# Fitting a helical minibinder to the strands of a bacterial adenyltransferase

An isoleucine on one of the target's strands is the landmark of this site, with several side chains of a single binder helix gathered around it. The target is bacterial nicotinic acid mononucleotide adenyltransferase, possibly just one domain, and the binder has 92 residues. Every structure and binding outcome here is computed, and none is measured.

Target sequence: MKKYILIALVFIGTAAYAQNSNEPKLEPKGDLTLVTYFYDNGAVQQEGAFNKNGALEGLWTSYDFKGDKLTQGNYSNGIKTGKWFFWTENSLKEVDFVDSKITSVNEWNRKSELAISMK

Starting binder: MKEELIEEIFELVEKISKLDKPEIEILDRAFSKLDKKIEEYEARSPPNITYLDYIIVKIVDEEVSREELENLSEEQLKIIVEVLEEVYEEFQ

The predicted pose of the binder on its target:
């Protein structure tokens, strides 16, 4: 965890470019352009699509560098719609969007679920 | 620069955590403002768009780490600061 700080402090010449680099893969699919973003280690960081206007469209998913999901949900012309999932360290949060507004939030405490199973 | 932005974000996290507002209202406003700012910047720089949504959730839950923020670009950090400032100001 703290290794990255020490490595950055000893950089000579080519600073933290690799940690901020994002070289997406683009693939046409009908009227959509599929896109995949990668971490520096080559793992998928996020994937989804753009519509013909360049707006976010359809299912989008992001991942941590171990390949576990962080977010998943749908866009319609750049606007979040339907049910969205957020996997945080302590919870799974379900957020419902209607017309760009949150209409409900449901939360499952991952820490409580673990504690229950240990009883 | 990034260090200053990160410190400003943590200050805003604390300010927002003290608002007497339900989580659903804070989150709704934060996503709305984030979506608007991403629309303004999309033509210039294609970002980690859904990762910023994740960071907003972590911020509202007071679970965001310095490491997570250090992984953002300076531009992404500025976007987060602006979103949080506008959310805080809206509830004054």
């Amino acid at each position: 965890m703290k290794k990255y700080i020490l490595i950055a402090l000893v950089f000579i010449g080519t600073a933290a470019y690799a940690q901020n680099s994002n070289e997406p893969k683009l693939e046409p699919k009908g009227d959509l352009t599929l896109v995949t973003y990668f971490y520096d280690n080559g793992a998928v960081q996020q994937e989804g699509a753009f519509n013909k206007n360049g707006a976010l469209e359809g299912l989008w998913t992001s991942y941590d560098f171990k390949g576990d999901k962080l977010t998943q949900g749908n866009y319609s012309n750049g606007i979040k719609t339907g049910k969205w999932f957020f996997w945080t360290e302590n919870s799974l949060k379900e957020v419902d969007f209607v017309d760009s507004k949150i209409t409900s939030v449901n939360e499952w405490n991952r820490k409580s679920e673990l504690a229950i199973s240990m009883k | 620069m990034k260090e200053e932005l990160i410190e400003e974000i943590f200050e805003l996290v604390e300010k927002i955590s003290k608002l007497d507002k339900p989580e659903i209202e804070i989150l709704d406003r934060a996503f709305s403002k984030l979506d608007k700012k991403i629309e303004e910047y999309e033509a210039r720089s294609p970002p980690n768009i859904t990762y910023l949504d994740y960071i907003i959730v972590k911020i509202v839950d007071e679970e965001v780490s310095r490491e997570e923020l250090e992984n953002l670009s300076e531009e992404q950090l500025k976007i987060i600061v602006e979103v949080l400032e506008e959310v805080y100001e809206e509830f004054q």

The landmark is target Ile102, met by binder helix 2, while helix 3 lies across target Gln46, Leu70 and Thr88. Substitutions always belong to the binder, and each design is made from and compared with the incumbent, the best design so far.

## Helices 2 and 3 against the strands

What does D28F do in helix 2?

Prediction: The calculation disfavors it. Binder Asp28 packs against target Ile102 and hydrogen-bonds to its backbone. Phenylalanine touches target Lys101 and Ile102, but its ring cannot form that bond, which the added packing apparently fails to replace.

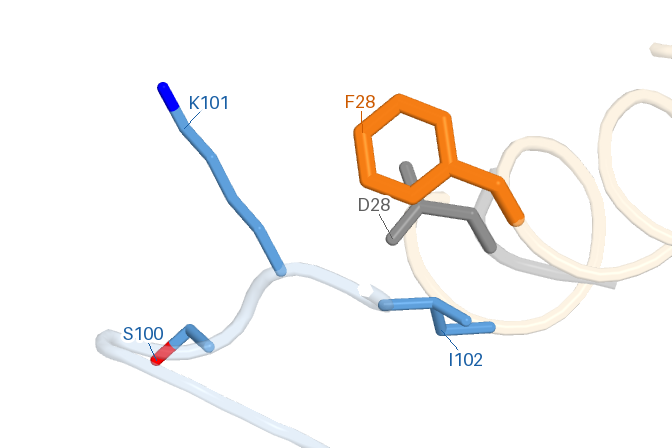
D28F beside target Lys101 and Ile102, with the old side chain gray, the new one orange and target residues blue. Throughout, dashed lines are the polar contacts of just the one model drawn; the description keeps to bonds found in a majority of the models.

How does D35L/I49M fare, changing both helices?

Prediction: The pair is disfavored. Leucine gives up the salt bridge from binder Asp35 to target Lys80 and only grazes target Gly78. Methionine keeps the contact with target Leu56, and its backbone bonds to target Gln46. The lost charge pair is a plausible cost, though neither substitution is tested alone.

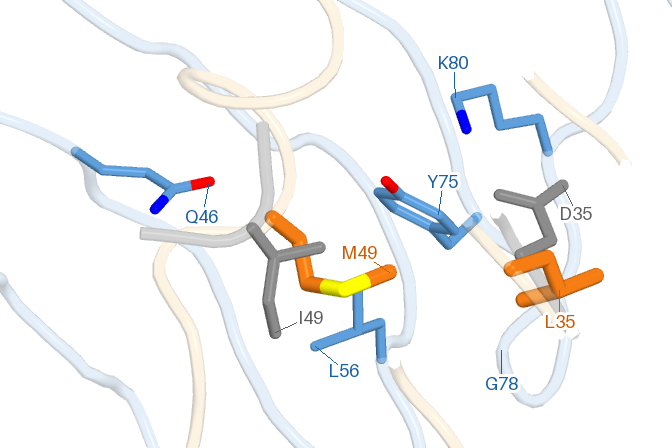
D35L/I49M near target Gln46, Leu56, Gly78 and Lys80.

What follows from P46T/Y54G in helix 3?

Prediction: The calculation finds little difference, and the incumbent stays. Neither residue at binder position 46 makes a steady contact. Glycine removes most of the packing of binder Tyr54 against target Leu70, Thr71 and Thr88. However, the pose shifts, bringing binder Tyr51 onto target Tyr39 and binder Lys58 onto target Leu70, which may compensate.

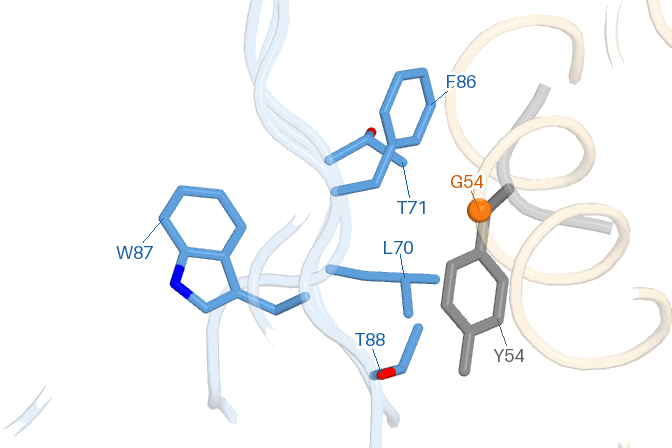
Y54G facing target Leu70, Thr71 and Thr88.

What about L27Q/E63L, in helix 2 and the loop after helix 3?

Prediction: This design is disfavored. Glutamine still reaches target Ile102, but sets a polar amide against a hydrocarbon side chain. Leucine at binder position 63 loses glutamate's hydrogen bonds to target Thr88 and Asn90 and hardly meets either residue. Either substitution could be responsible.

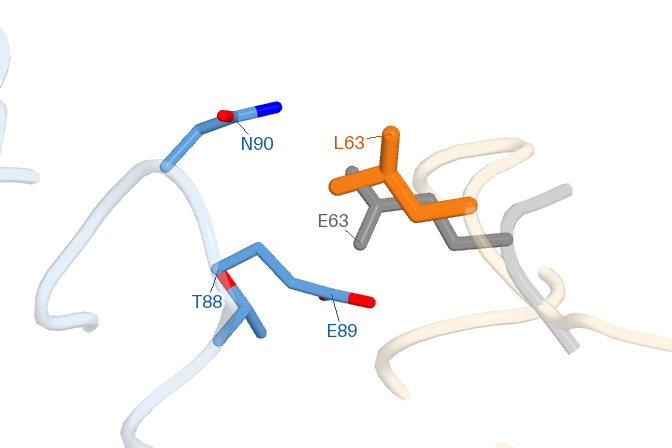
E63L beside target Thr88, Glu89 and Asn90.

How does L27V fare alone?

Prediction: The calculation strongly disfavors it. Valine, like leucine, rests on target Ile102, so the contacts explain little of the drop. It is shorter and branches next to the backbone, which may worsen both the fit and the stability of helix 2.

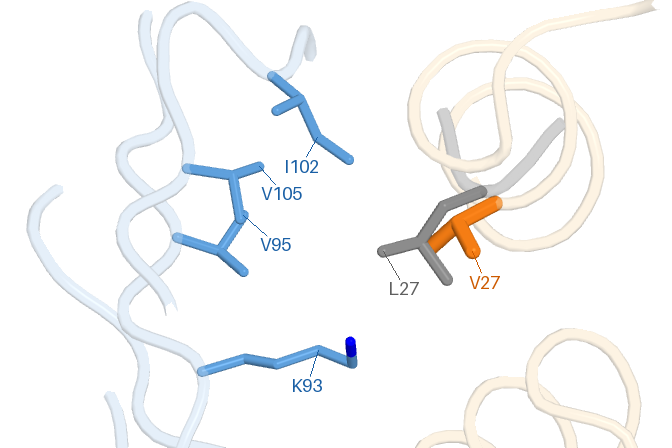
L27V among target Val95, Ile102 and Val105.

And L27V/Y54E, with a substitution in each helix?

Prediction: It is strongly disfavored, and no reliable pose emerges. Glutamate replaces the binder ring that covered target Leu70, Thr71 and Thr88. Since L27V is already costly alone, the share due to Y54E is unknown.

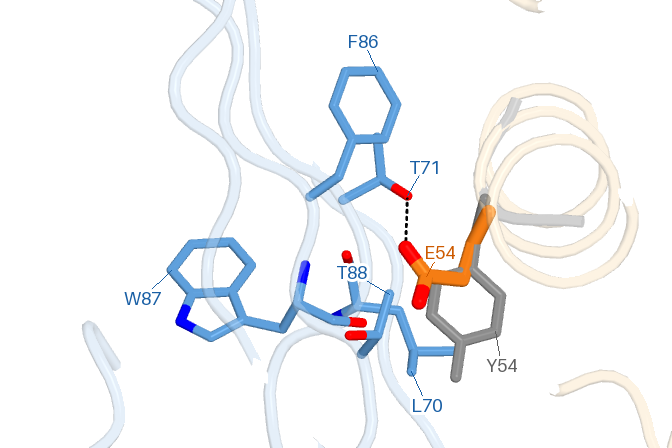
Y54E with target Leu70, Thr71, Phe86 and Thr88.

What happens with D28F/F31P in helix 2?

Prediction: The calculation heavily disfavors the pair and cannot place the binder with confidence. Besides replacing the hydrogen-bonding aspartate, the design removes binder Phe31 from a hydrophobic patch formed by target Phe86, Phe97 and Ile102. Proline also lacks the backbone NH that a helix uses, so it may distort helix 2.

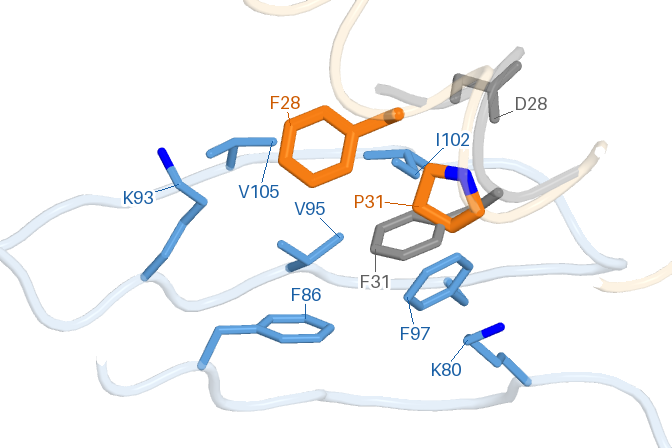
D28F/F31P laid onto the earlier design's pose, near target Phe86, Phe97 and Ile102.

## The start of helix 3 and the Leu27 contact

What comes of R44Y/I49E, in helix 3 and the loop before it?

Prediction: The calculation favors this design, which becomes the incumbent. Tyrosine brushes target Lys2, where arginine had no steady partner, while glutamate gives up isoleucine's packing on target Leu56. The notable gain is indirect, as binder Pro46 settles against target Tyr37, Phe50 and Leu56. This reseating may outweigh contacts lost by binder Thr50 and Asp53, but it cannot be assigned to one substitution.

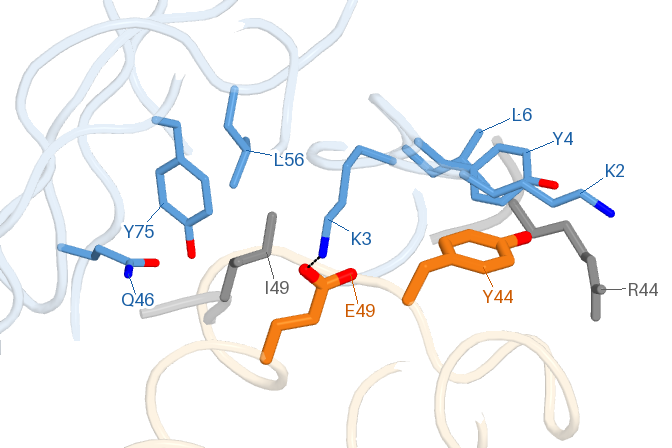
R44Y/I49E near target Lys2, Lys3 and Leu56.

How does the new incumbent respond to L27T in helix 2?

Prediction: It is strongly disfavored. The contact with target Ile102 again survives and says little about why. Threonine shares valine's short, branched shape and adds a hydroxyl, supporting the inference that leucine's reach and helical preference matter here.

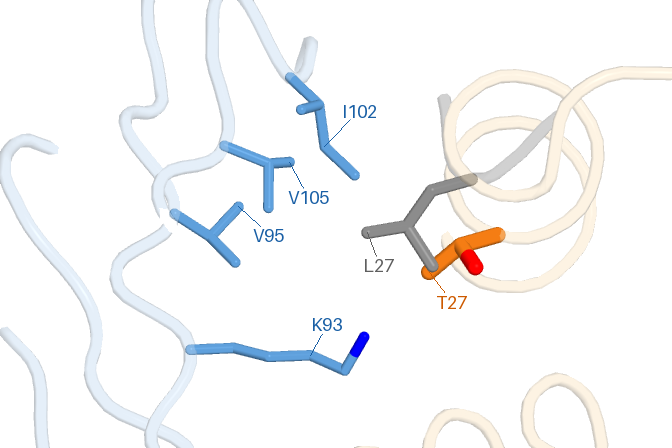
L27T among target Val95, Ile102 and Val105.

What does P47V do near the start of helix 3?

Prediction: The calculation is indifferent, so proline stays. Valine preserves the packing on target Tyr37, adds target Gln45 and makes a backbone hydrogen bond to target Gln46. A longer list of contacts need not mean tighter predicted binding.

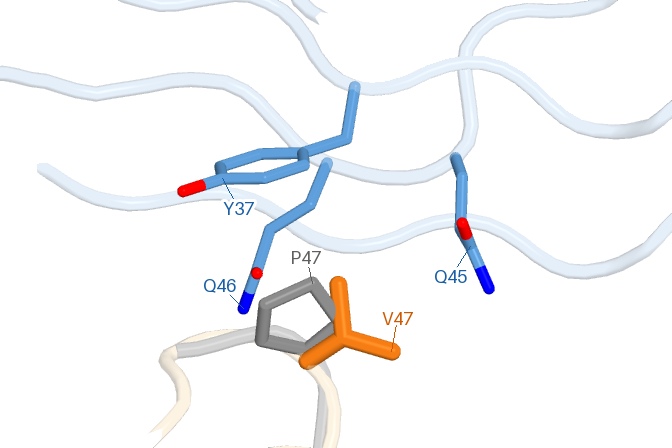
P47V beside target Tyr37, Gln45 and Gln46.

What about P47I/Y51M in the same helix?

Prediction: The result is again about level, and neither substitution is kept. Isoleucine trades target Tyr37 for Gln45 and Gln46, while methionine packs on target Leu70, which tyrosine only skimmed. Both positions seem to accept other sizeable nonpolar side chains.

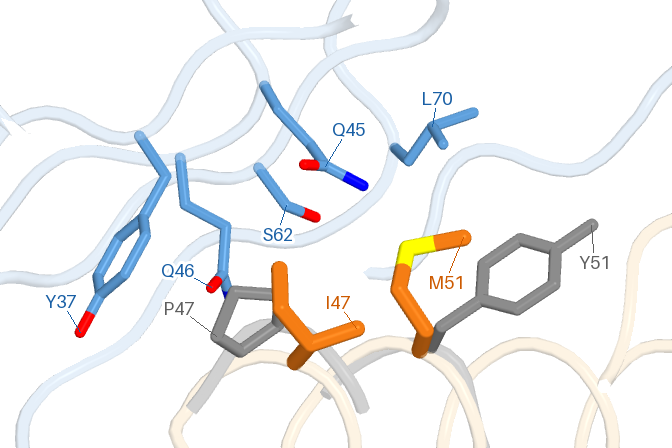
P47I/Y51M with target Tyr37, Gln45, Gln46 and Leu70.

## The two ends of helix 2

How does I24A/D35E fare?

Prediction: It is favored by the calculation and takes over as incumbent. Binder Ile24 spanned target Ile102 through Val105, whereas alanine touches only Ser104 and Val105. Position 35 moves from slight contact with target Lys80 to slight contact with target Met1, and binder Glu49 gains a salt bridge to Lys80. That bridge may help, as may alanine's small size and helical preference, but the two substitutions are not separated.

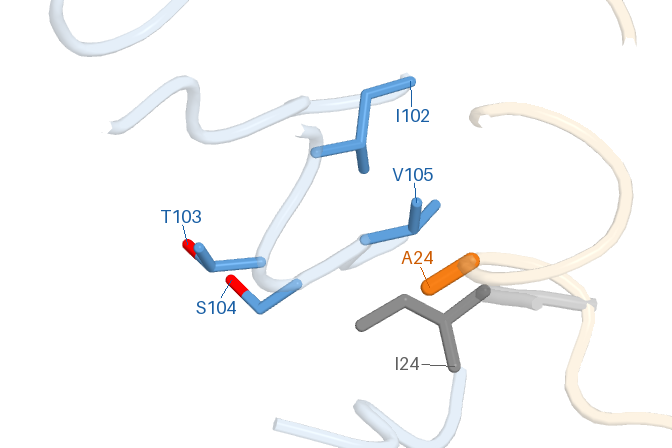
I24A against target Ile102, Thr103, Ser104 and Val105.

What does the charge reversal E23K do?

Prediction: The calculation strongly disfavors it. Binder Glu23 forms a salt bridge with target Lys93, although it also lies near the like charge of target Glu107. Lysine finds no lasting partner. Pairing with Lys93 apparently matters more than avoiding Glu107.

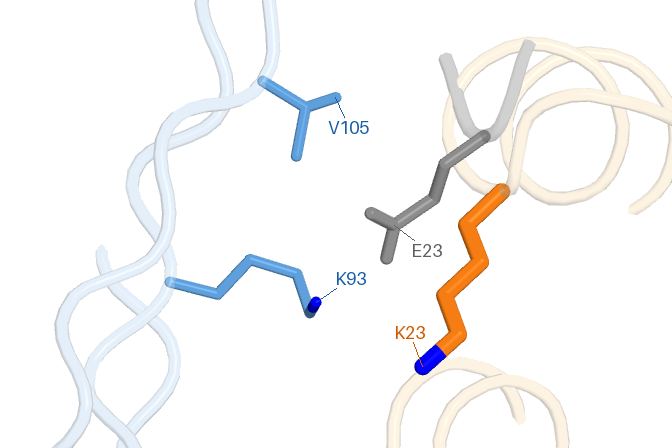
E23K near target Lys93 and Val105.

## The loops and their neighboring helices

What results from Y54E/E63M, in helix 3 and the following loop?

Prediction: This pair is heavily disfavored. Binder Tyr54 packed on target Leu70, Thr71 and Thr88 and bonded to the backbone of target Trp87, but glutamate scarcely engages them. Methionine loses the hydrogen bond from binder Glu63 to target Thr88. Since glycine at 54 was tolerated in a shifted pose, a charge beside this partly nonpolar surface may cost more than the missing ring, though Y54E is never isolated.

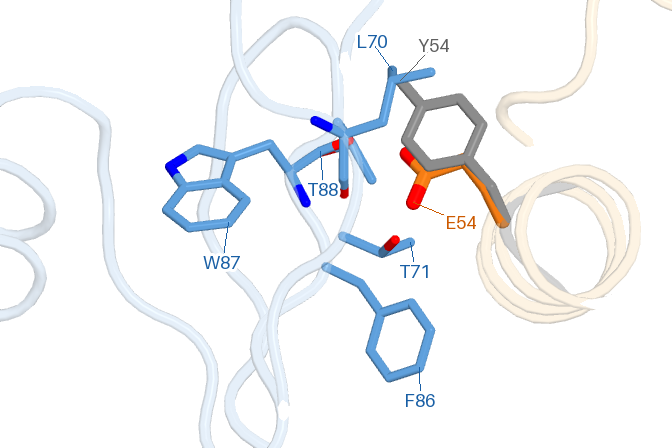
Y54E facing target Leu70, Thr71, Trp87 and Thr88.

How do the loop substitutions E42R/E63R fare?

Prediction: The calculation strongly disfavors them. Binder Arg42 just reaches target Ile5, where glutamate had no steady contact. Binder Arg63 forfeits the bond to target Thr88 and only brushes Asn90. Swapping two acids for bases may suit this lysine-bearing site poorly, and the bridge to target Lys80 passes from binder Glu49 to Glu35.

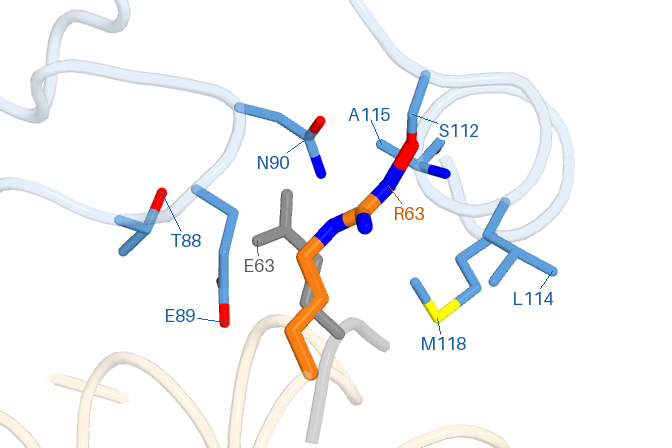
E63R near target Thr88, Glu89 and Asn90.

What about I38V/P47A, with a smaller residue in each helix?

Prediction: The design is disfavored. Binder position 38 has no steady target contact either way. Alanine at 47 keeps target Gln45 but loses Tyr37, and binder Glu49 loses its bridge to target Lys80. Isoleucine also left Tyr37 without penalty, so reduced bulk at 47 is a likelier cause, unless Val38 loosens the binder's own fold.

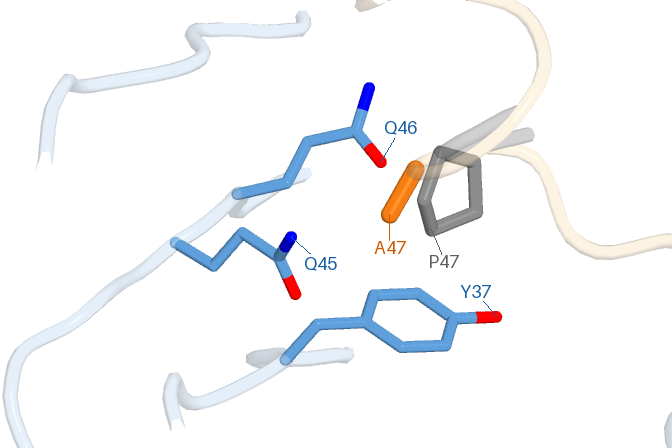
P47A beside target Tyr37, Gln45 and Gln46.

What does D28S/E42L do in helix 2 and the loop after it?

Prediction: It is strongly disfavored by the calculation. Serine still touches target Ile102 but lacks aspartate's hydrogen bond to its backbone, the same bond that D28F removed. Binder position 42 remains off the target. The shared loss points to Asp28, although an indirect effect of E42L is possible.

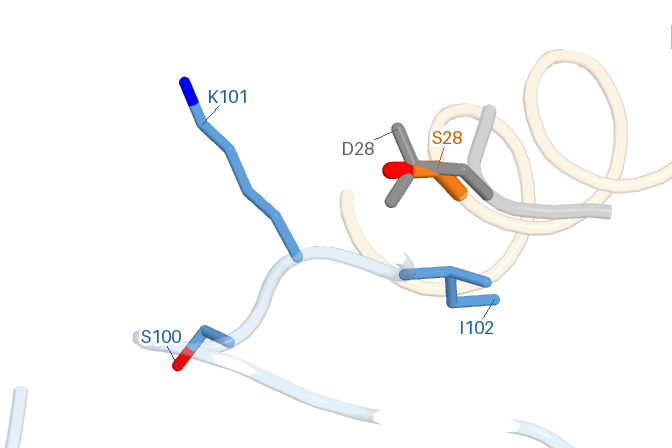
D28S beside target Ser100, Lys101 and Ile102.

And L27A/E42I, in the same helix and loop?

Prediction: The calculation heavily disfavors it and yields no dependable pose. In the incumbent, binder Leu27 only lightly touches target Ile102 and Val105, and binder Glu42 has no steady partner, so contacts explain little. Alanine suits helices, which suggests that position 27 needs leucine's bulk too, perhaps partly for the binder's own packing. E42I may also contribute.

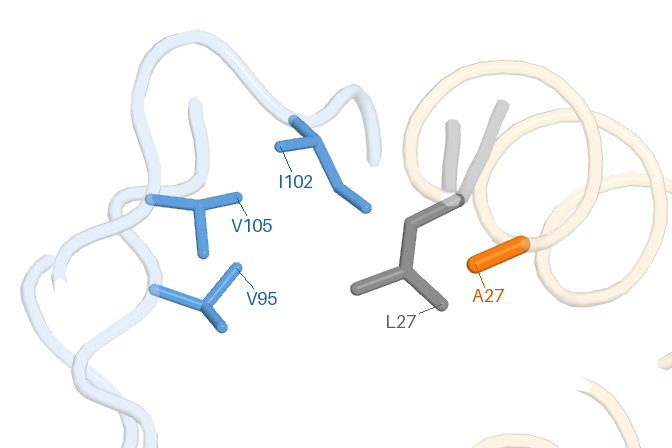
L27A with target Val95, Ile102 and Val105.

What does E63I do in the loop after helix 3?

Prediction: The calculation favors it, and it becomes the incumbent. Binder Glu63 hydrogen-bonded to target Thr88 but lay close to the negative charge of target Glu107. Isoleucine removes that repulsion and packs on Thr88, while binder Tyr54 gains packing on target Trp87. Leucine, methionine and arginine also removed the acid but made only glancing contacts, each alongside another substitution. Isoleucine's fit may therefore matter as well as its neutrality.

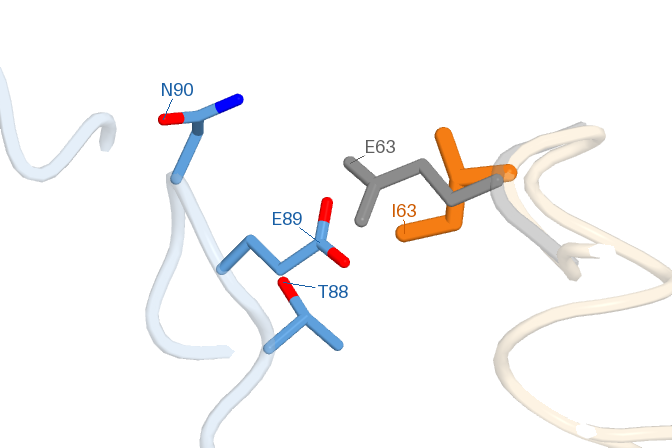
E63I beside target Thr88, Glu89 and Asn90.

## The interface as a whole

The best design carries I24A/D35E/R44Y/I49E/E63I. The calculation favors it over the start by a wide margin and models its interface with confidence.

Final binder: MKEELIEEIFELVEKISKLDKPEAEILDRAFSKLEKKIEEYEAYSPPNETYLDYIIVKIVDEIVSREELENLSEEQLKIIVEVLEEVYEEFQ

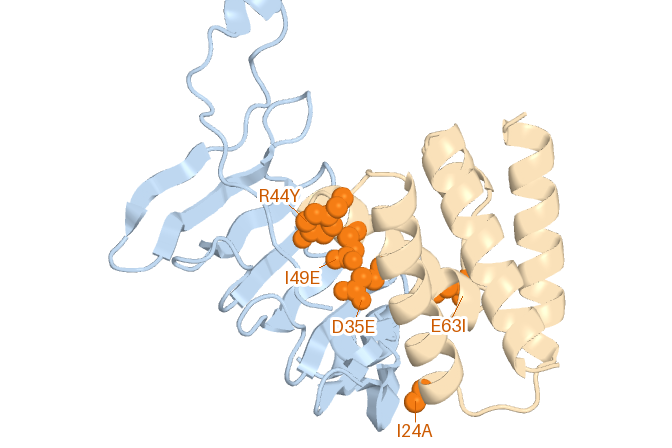
The final complex, with the target pale blue, the binder pale orange and the side chains that differ from the start as orange spheres.

In binder helix 2, the predictions favor an acid at 23 facing target Lys93, leucine at 27, and aspartate at 28 bonding to the backbone of target Ile102. Binder Phe31 fills the patch beside target Phe86 and Phe97. Alanine suffices at 24 in combination with Glu35, which finally pairs with target Lys3.

Around helix 3, the favored arrangement has binder Tyr44 and Glu49 against target Lys3, binder Pro46 on target Ile5, Tyr37, Leu56 and Trp60, and proline or a branched nonpolar residue at 47. Binder Tyr54 covers target Leu70, Thr71 and Trp87, and binder Ile63 rests on target Thr88. Binder Asp53, Lys58 and Asp61 form salt bridges with target Lys80, Glu89 and Lys93 respectively, though none was varied.

The predictions argue most directly against lysine at binder position 23, short branched residues at 27 and phenylalanine at 28. On the weaker evidence of paired substitutions, they also discourage serine at 28, proline at 31, alanine at 27 or 47, glutamate at 54, and arginines at 42 and 63.